Client: What surface does this minibinder cover?

Consultant: A stretch of spectinomycin 9-adenylyltransferase from Bacillota that spans helices, strands and loops, with many acidic side chains and a patch of histidines and other aromatics. The structures and effects we discuss are all predictions, untested by experiment.

Client: The target sequence is: MNIQPHISDHAYKLKGITELFQTVLEDNLVGIYLHGSLAMGGFNPEQSDIDLLIVVQDAISQQLKLDIAQKLLIVEEDLIYGNGLELSILLQKDINPFVYTTPFEFHYSAHHREKYRTDTHYICGGDTDTDIAAHIFVTYQRGLTLYGKQISAVFAPIDPHLYIQSLLLDIEHVSTDIIDSPVYYTLNLCRILLFLQEHTVSSKKEGGEWGISALPSTYSELIRACLDMYSGSIDDPRLEPVQLQAFAEYMVNEIQQ

The starting binder is: MTEAMVRFLEMLAAMTEEQLEELLRRVRASGKASEEIHQAVFKAYRYKRAGRPVLPWRLLRDY

Here is the predicted structure of the unmutated complex.
């Protein structure tokens, strides 16, 4: 396997995070899996989270969850730029065979950071999350094993319908919504159609690049402008509402076939 | 993430489908809400309509 340059740039930070979990979870730890933009090559070190799934064999105690939260606050402050860590700790029995509305033992994100810091009894865990299905699907296709058993040995294949359902929900009102959020919807329409046609999970950057090469050339300038805005290369893509609506109508028709 | 944004996302998760639909109309009519605000409100509304749990920390999720 080729080492991707952007992964090697973060190896020190990832090592610190994986060592934390190895130390506190010991033989209960099945594996640690990277997903999201860092795994797919779209990571911005000043803005992006590091996205992880941690798999354990047996439930972890309330006291261990409190200890993990406090240790993550320290590790995140010392090692990570931008938005920080987003992670869930999952039981192996809930992901293979897969349980939809997936239970999670513990969750940590930028949203929870202040609560964990100021309330030493606070725990986010012991609940269910329907977005974990999509995260596992992405992990199965594009994720990286940072520690432990290989992805294919730990995760069951997810029914693609659950991923498609999430994608289609995001664009339910896209013909109107694209005017208010043109970069987001233009690139996500490309990502969705790419997945439906080629079964490829993609980043927004990859989806847009595919769109330029695969879609009618009349849309290339629109998509390029959105890619340039997304990367920070321009501030104003100068996109006309008629142009955006025409693109959305075209893409919805393609997606619905 | 600012504390104000955290509270906003938690408010969205607690709102009914009807409240979210009305908020979505107001956000669209304003024409001045950030892309993040649009995404959070749209996602909360769509999840509530679909009968899915609305988890505040998922409302600004990036794939």
């Amino acid at each position: 396997m080729n080492i991707q340059p952007h992964i090697s740039d973060h190896a020190y930070k990832l090592k610190g995070i994986t060592e934390l979990f190895q130390t506190v979870l010991e033989d209960n730890l099945v594996g640690i899996y990277l997903h999201g933009s860092l795994a797919m090559g779209g990571f911005n070190p000043e803005q992006s989270d590091i996205d992880l799934l941690i798999v354990v064999q047996d439930a972890i105690s309330q006291q261990l969850k409190l200890d993990i939260a406090q240790k993550l606050l320290i590790v995140e402050e010392d090692l990570i730029y931008g938005n920080g860590l987003e992670l869930s700790i999952l039981l192996q029995k809930d992901i293979n065979p897969f349980v939809y509305t997936t239970p999670f033992e513990f969750h940590y994100s930028a949203h929870h950071r202040e609560k964990y810091r100021t309330d030493t009894h606070y725990i986010c865990g012991g609940d269910t999350d329907t977005d974990i299905a999509a995260h596992i699907f992405v992990t199965y296709q594009r994720g990286l094993t940072l520690y432990g058993k290989q992805i294919s040995a730990v995760f069951a294949p997810i029914d693609p319908h659950l991923y498609i359902q999430s994608l289609l929900l995001d664009i339910e009102h896209v013909s109107t919504d694209i005017i208010d959020s043109p970069v987001y919807y233009t690139l996500n329409l490309c990502r969705i159609l790419l997945f439906l046609q080629e079964h490829t999970v993609s980043s927004k950057k990859e989806g847009g690049e595919w769109g330029i090469s695969a879609l009618p050339s009349t849309y290339s300038e629109l998509i390029r402008a959105c890619l340039d805005m997304y990367s920070g290369s321009i501030d104003d893509p100068r996109l006309e509402p008629v142009q955006l609506q025409a693109f959305a109508e075209y893409m919805v028709n393609e997606i619905q076939q | 993430m600012t504390e104000a944004m955290v509270r906003f996302l938690e408010m969205l998760a607690a709102m009914t489908e009807e409240q979210l639909e009305e908020l979505l109309r107001r956000v669209r009519a304003s024409g001045k809400a950030s892309e993040e605000i649009h995404q959070a409100v749209f996602k909360a509304y769509r999840y509530k309509r679909a009968g899915r749990p609305v988890l505040p920390w998922r409302l600004l999720r990036d794939y």

What is the binding consequence of R25→A?

Consultant: None, by prediction. This position in binder helix 2 makes no lasting target contact as either arginine or alanine. The starting design remains the current lead.

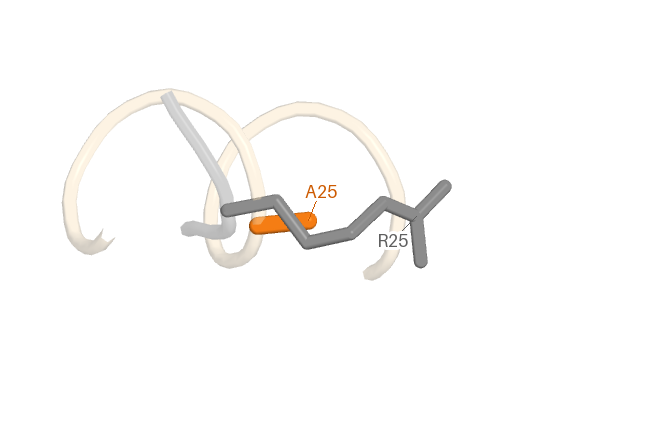
R25→A, with the old side chain gray and the new one orange; target residues, otherwise blue, are too distant to appear. Throughout, dashed lines are the polar contacts of just the one model drawn; a bond that most other predictions lack is treated as absent in the text.

Client: Would E10→G strengthen the binder's grip?

Consultant: No, the predicted grip is far weaker. In helix 1, binder E10 rests against target H111, hydrogen-bonds to it and forms a salt bridge with target K115. Glycine has no side chain to do this, which may be why the design finds no reliable placement.

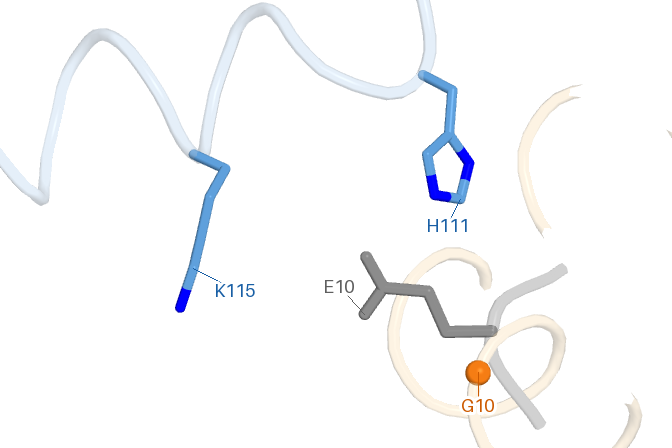
E10→G beside target H111 and K115.

Client: Do L9→F, R52→G and Y63→T together tend to improve or spoil binding?

Consultant: They spoil predicted binding badly. Binder L9 lies against target H111, loop residue R52 bonds to target T130 and D131, and terminal Y63 grazes target A134 and R191. The new arrangement is uncertain, and no single swap can take the blame.

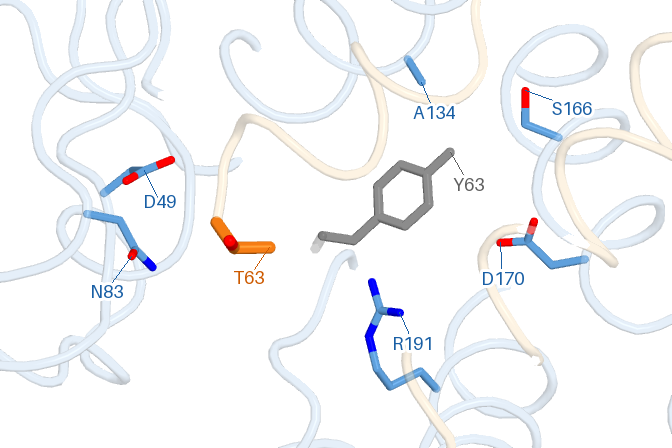
Y63→T, overlaid on the earlier pose, near target A134 and R191.

Client: What does R49→Y do to affinity?

Consultant: It sharply lowers predicted affinity. R49, in binder helix 3, forms a salt bridge with target E172, while the tyrosine design has no dependable pose. A bulky neutral ring may suit this acidic spot less than a flexible, positive side chain.

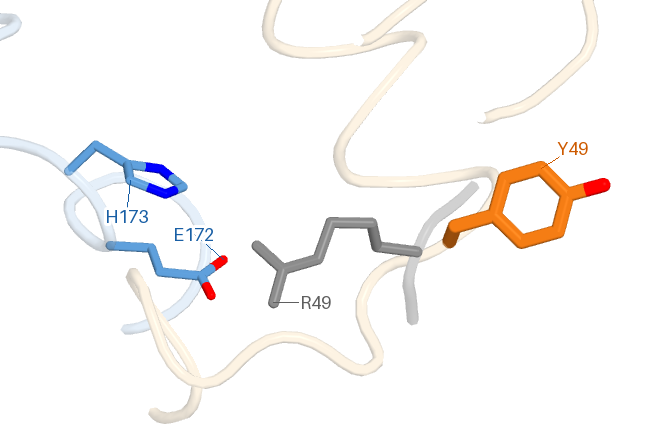
R49→Y, overlaid on the earlier pose, beside target E172 and H173.

Client: Sum up the effect of R49→K, R52→Y and P56→Y.

Consultant: A steep predicted decline. The swaps replace the arginines paired with target E172 and D131, plus a loop proline resting on target H111. The new contacts are unclear, and the three effects can't be separated.

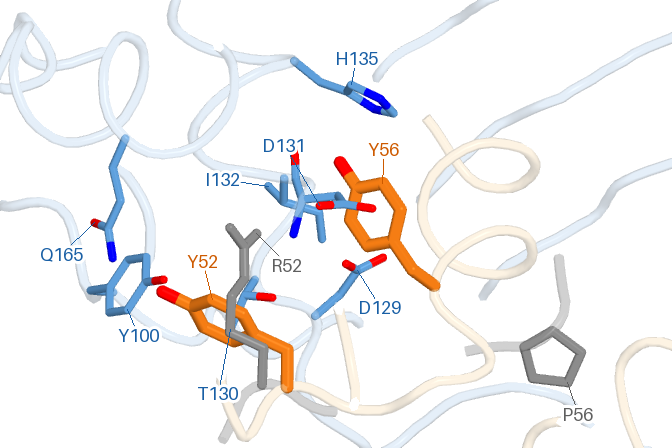
R52→Y and P56→Y, overlaid on the earlier pose, near target D129, T130 and D131.

Client: Would P56→E tighten the grip?

Consultant: No, it weakens the modelled grip. Proline sits against target H111, whereas the glutamate design can't be placed with confidence. Proline's rigid ring may help shape the loop that sets binder W57 among the target's aromatics.

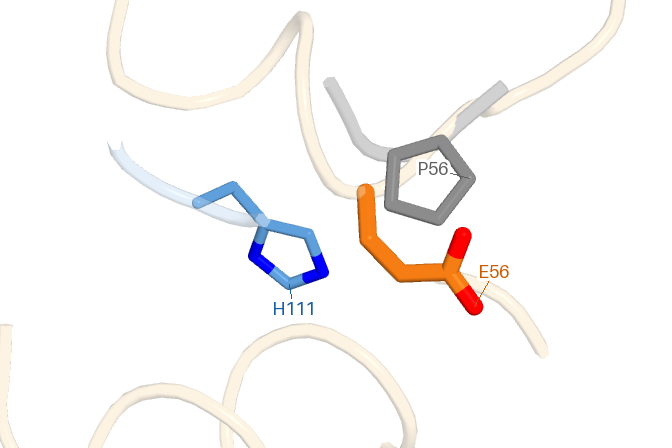
P56→E beside target H111.

Client: Does E10→Q tend to help or harm binding?

Consultant: It is predicted to harm it greatly, leaving no trustworthy pose. Glutamine keeps glutamate's size and can hydrogen-bond, but cannot form the salt bridge with target K115. That suggests the negative charge matters.

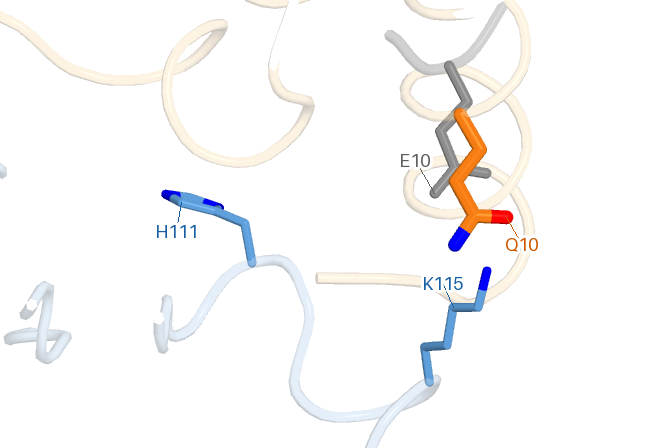
E10→Q beside target H111 and K115.

Client: What do H38→F, R46→H and P56→W do to affinity?

Consultant: They lower it in the predictions. Binder H38 leans on target D180 and binder P56 on target H111. Binder R46 touches target L169, pairs with D177 and hydrogen-bonds to Y185. A shorter, mostly neutral histidine might not manage that, but with three swaps and an unsettled pose, the cause stays open.

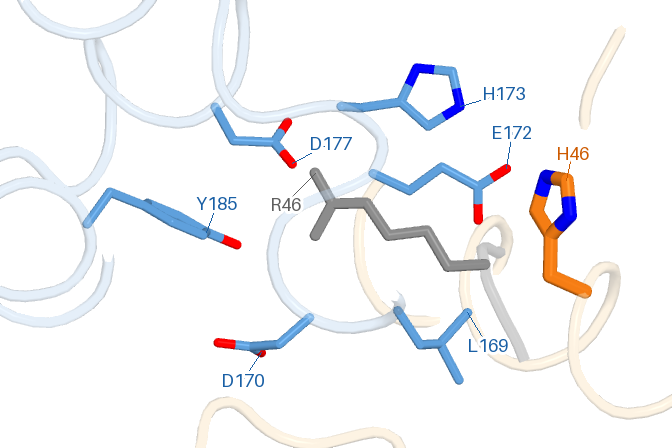
R46→H among target L169, D177 and Y185.

Client: Give me a verdict on E10→D.

Consultant: Improvement, as computed. Aspartate keeps the hydrogen bond to target H111 and the salt bridge with K115, though it loses the packing against H111. Elsewhere, binder R58 gains a hydrogen bond to target H135, and binder Y63 bonds to and rests on target D131. The shorter acid may let the binder settle differently. This becomes the current lead.

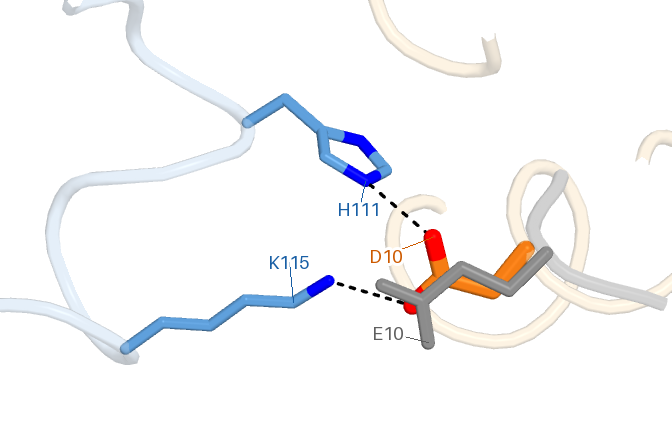
E10→D beside target H111 and K115.

Client: Would M1→S, L9→I and R52→E strengthen its hold?

Consultant: No, the expected hold is far weaker, with no clear pose. Binder M1 and L9 both touch target H111 in the current lead, while R52 hydrogen-bonds to target T130 and S166 and pairs with D131. Glutamate could repel D131, though the other swaps may contribute.

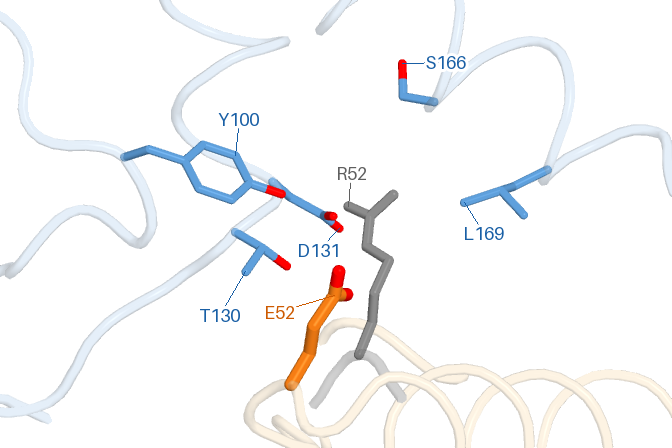
R52→E near target T130, D131 and S166.

Client: Is Q39→R likely to improve or spoil binding?

Consultant: It improves predicted binding. In binder helix 3, glutamine lies against target Y184, and arginine reaches S181 too, perhaps through its greater length. Binder H38 and F42 gain packing against target D177 and H173 respectively, although some polar links go, including binder R46's to target Y185. This design is now the current lead.

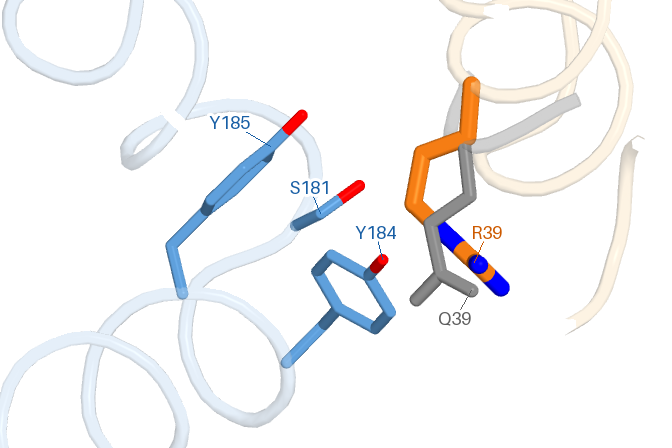
Q39→R beside target S181, Y184 and Y185.

Client: What happens to affinity with R28→F, R39→Q and Y63→K?

Consultant: Computed affinity falls steeply. The swaps remove helix 2's salt bridge to target D177, undo the previous change, and replace a tyrosine nestled against target D131, A134, H135 and S166. Without a credible new pose, I can't apportion the loss.

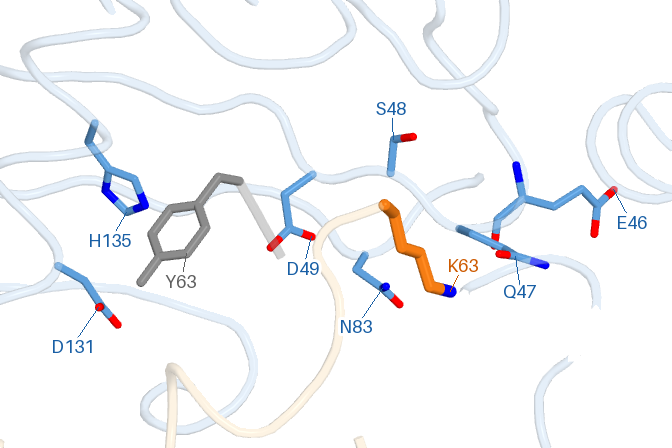
Y63→K, overlaid on the earlier pose, near target D49, D131 and H135.

Client: Describe the consequence of R52→N.

Consultant: Decline, in the model. Asparagine still touches target T130, but loses arginine's hydrogen bonds to T130 and S166 and its salt bridge with D131. Binder P53 also slips off T130. Both reach and charge probably count here.

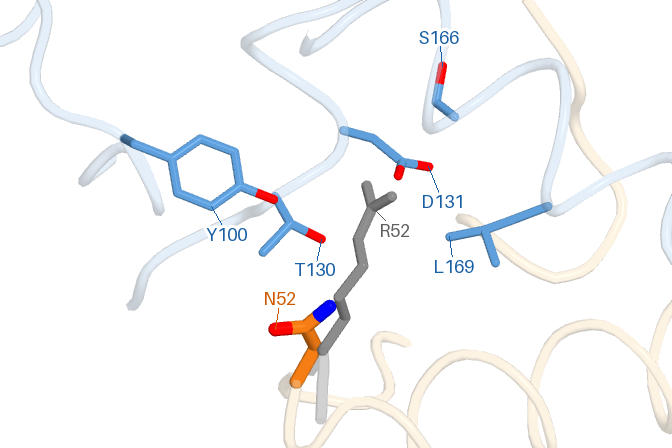
R52→N near target T130, D131 and S166.

Client: Would E36→P, L55→H and R61→Y strengthen the grip?

Consultant: Yes, they strengthen predicted binding. Binder position 36, in helix 3, has no persistent contact either way. In the binder loop, H55 keeps leucine's contact with target D129 and adds a hydrogen bond to the backbone of T128. Binder Y61 trades salt bridges with target D49 and E86 for packing against D49, D51, E86 and H135, plus a hydrogen bond to D51. No swap earns the credit alone, and all three enter the current lead.

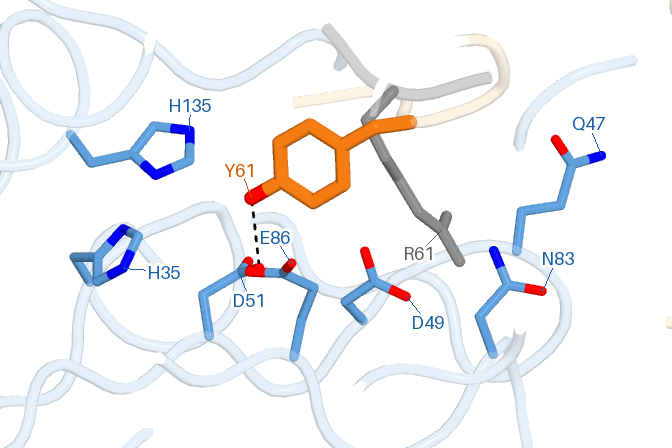
R61→Y among target D49, D51, E86 and H135.

Client: Do R39→M, F42→A and R49→K tend to help or hurt?

Consultant: Seemingly neither; predicted binding is about level. Binder M39 still lies on target Y184. Alanine gives up most of F42's packing against target E172, H173 and D177, and lysine loses the E172 salt bridge. New contacts, binder R28 with target D180 and binder Y45 with target H173, may compensate. The current lead stays.

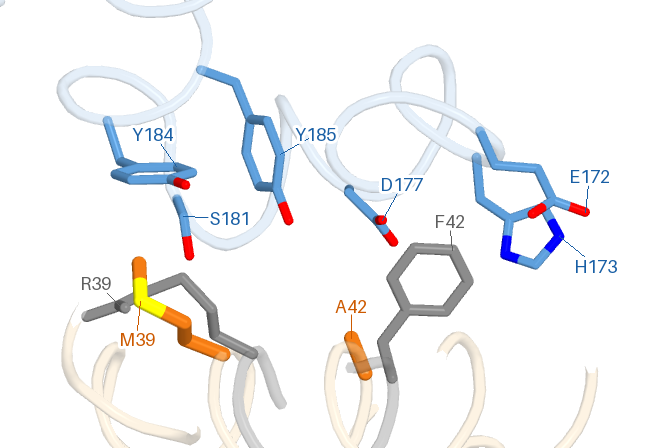
F42→A and R39→M near target E172, H173, D177 and Y184.

Client: How does Y61→F affect affinity?

Consultant: It lowers modelled affinity. The ring still meets target D51 and H135, but the hydrogen bond to D51 and the contacts with D49 and E86 vanish, as does binder R58's salt bridge with target D131. Only the hydroxyl is removed, so it probably anchors the ring.

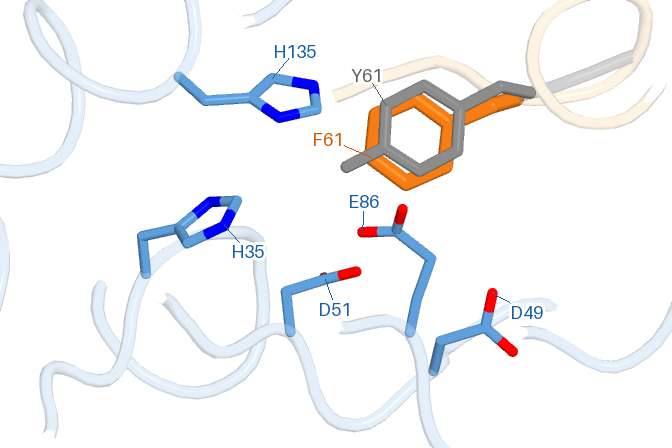
Y61→F among target D49, D51, E86 and H135.

Client: What is your brief verdict on R52→L?

Consultant: A large predicted decline. Leucine touches target T130 but loses the hydrogen bonds there, the packing against L169 and the salt bridge with D131. Binder R49 also parts from target E172. Hydrophobic bulk appears to be no substitute for arginine's charged tip.

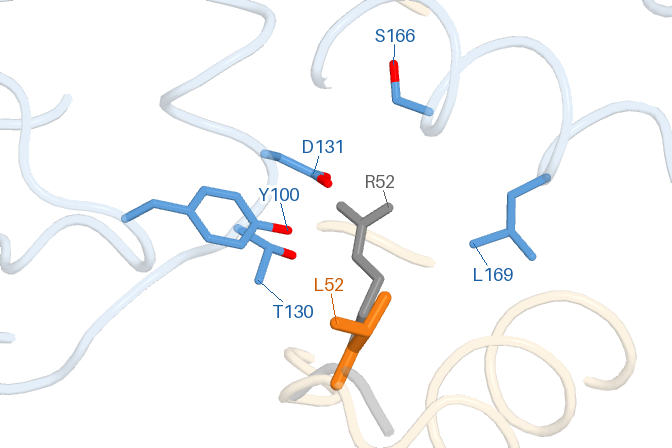
R52→L near target T130, D131 and L169.

Client: Would D10→N, Y61→L and D62→N give a firmer grip?

Consultant: No, the computed grip is far weaker. Binder N10 keeps the hydrogen bond to target H111 but loses the K115 salt bridge. Binder N62 only brushes target K204, which the aspartate pairs with, and binder L61 leaves the acidic cluster for target Y184. Each loss plausibly contributes.

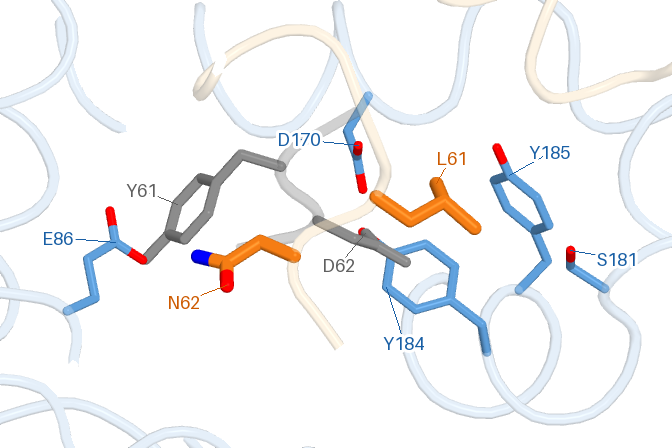
Y61→L and D62→N, with the old binder overlaid on the new pose, near target E86 and Y184.

Client: Which design comes out best overall?

Consultant: The one carrying E10→D, E36→P, Q39→R, L55→H and R61→Y. It is predicted to bind far better than the start, with a confidently modelled interface. Its sequence is: MTEAMVRFLDMLAAMTEEQLEELLRRVRASGKASEPIHRAVFKAYRYKRAGRPVHPWRLLYDY

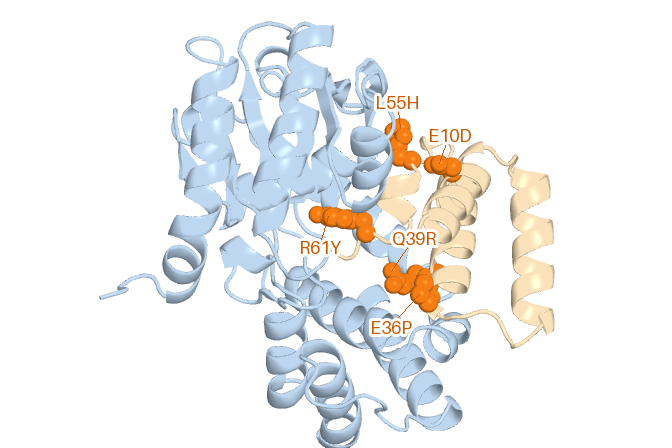
The final complex, with the target pale blue, the binder pale orange and side chains that differ from the start as orange spheres.

Client: What does this target want from a binder?

Consultant: The predictions favor an acid at binder position 10, aspartate over glutamate, facing target H111 and K115. They favor arginine at 52 for target T130 and D131, and tyrosine at 61, with its hydroxyl on target D51. At binder position 39, arginine beats glutamine against target Y184, and methionine is tolerated in one combination.

The modelled interface also rests on binder W57 in the aromatic patch, R28, R46 and R58 against target acids, D62 against target K204 and Y63 against target H135, though no single swap tests these.

The predictions argue against a neutral residue at binder position 10, asparagine or leucine at 52, phenylalanine at 61, tyrosine for arginine at 49 and glutamate for proline at 56. Binder position 25 accepts alanine, as does 42 alongside M39 and K49. On this largely acidic surface, they favor charges and hydrogen bonds matched to particular partners over positive charge everywhere.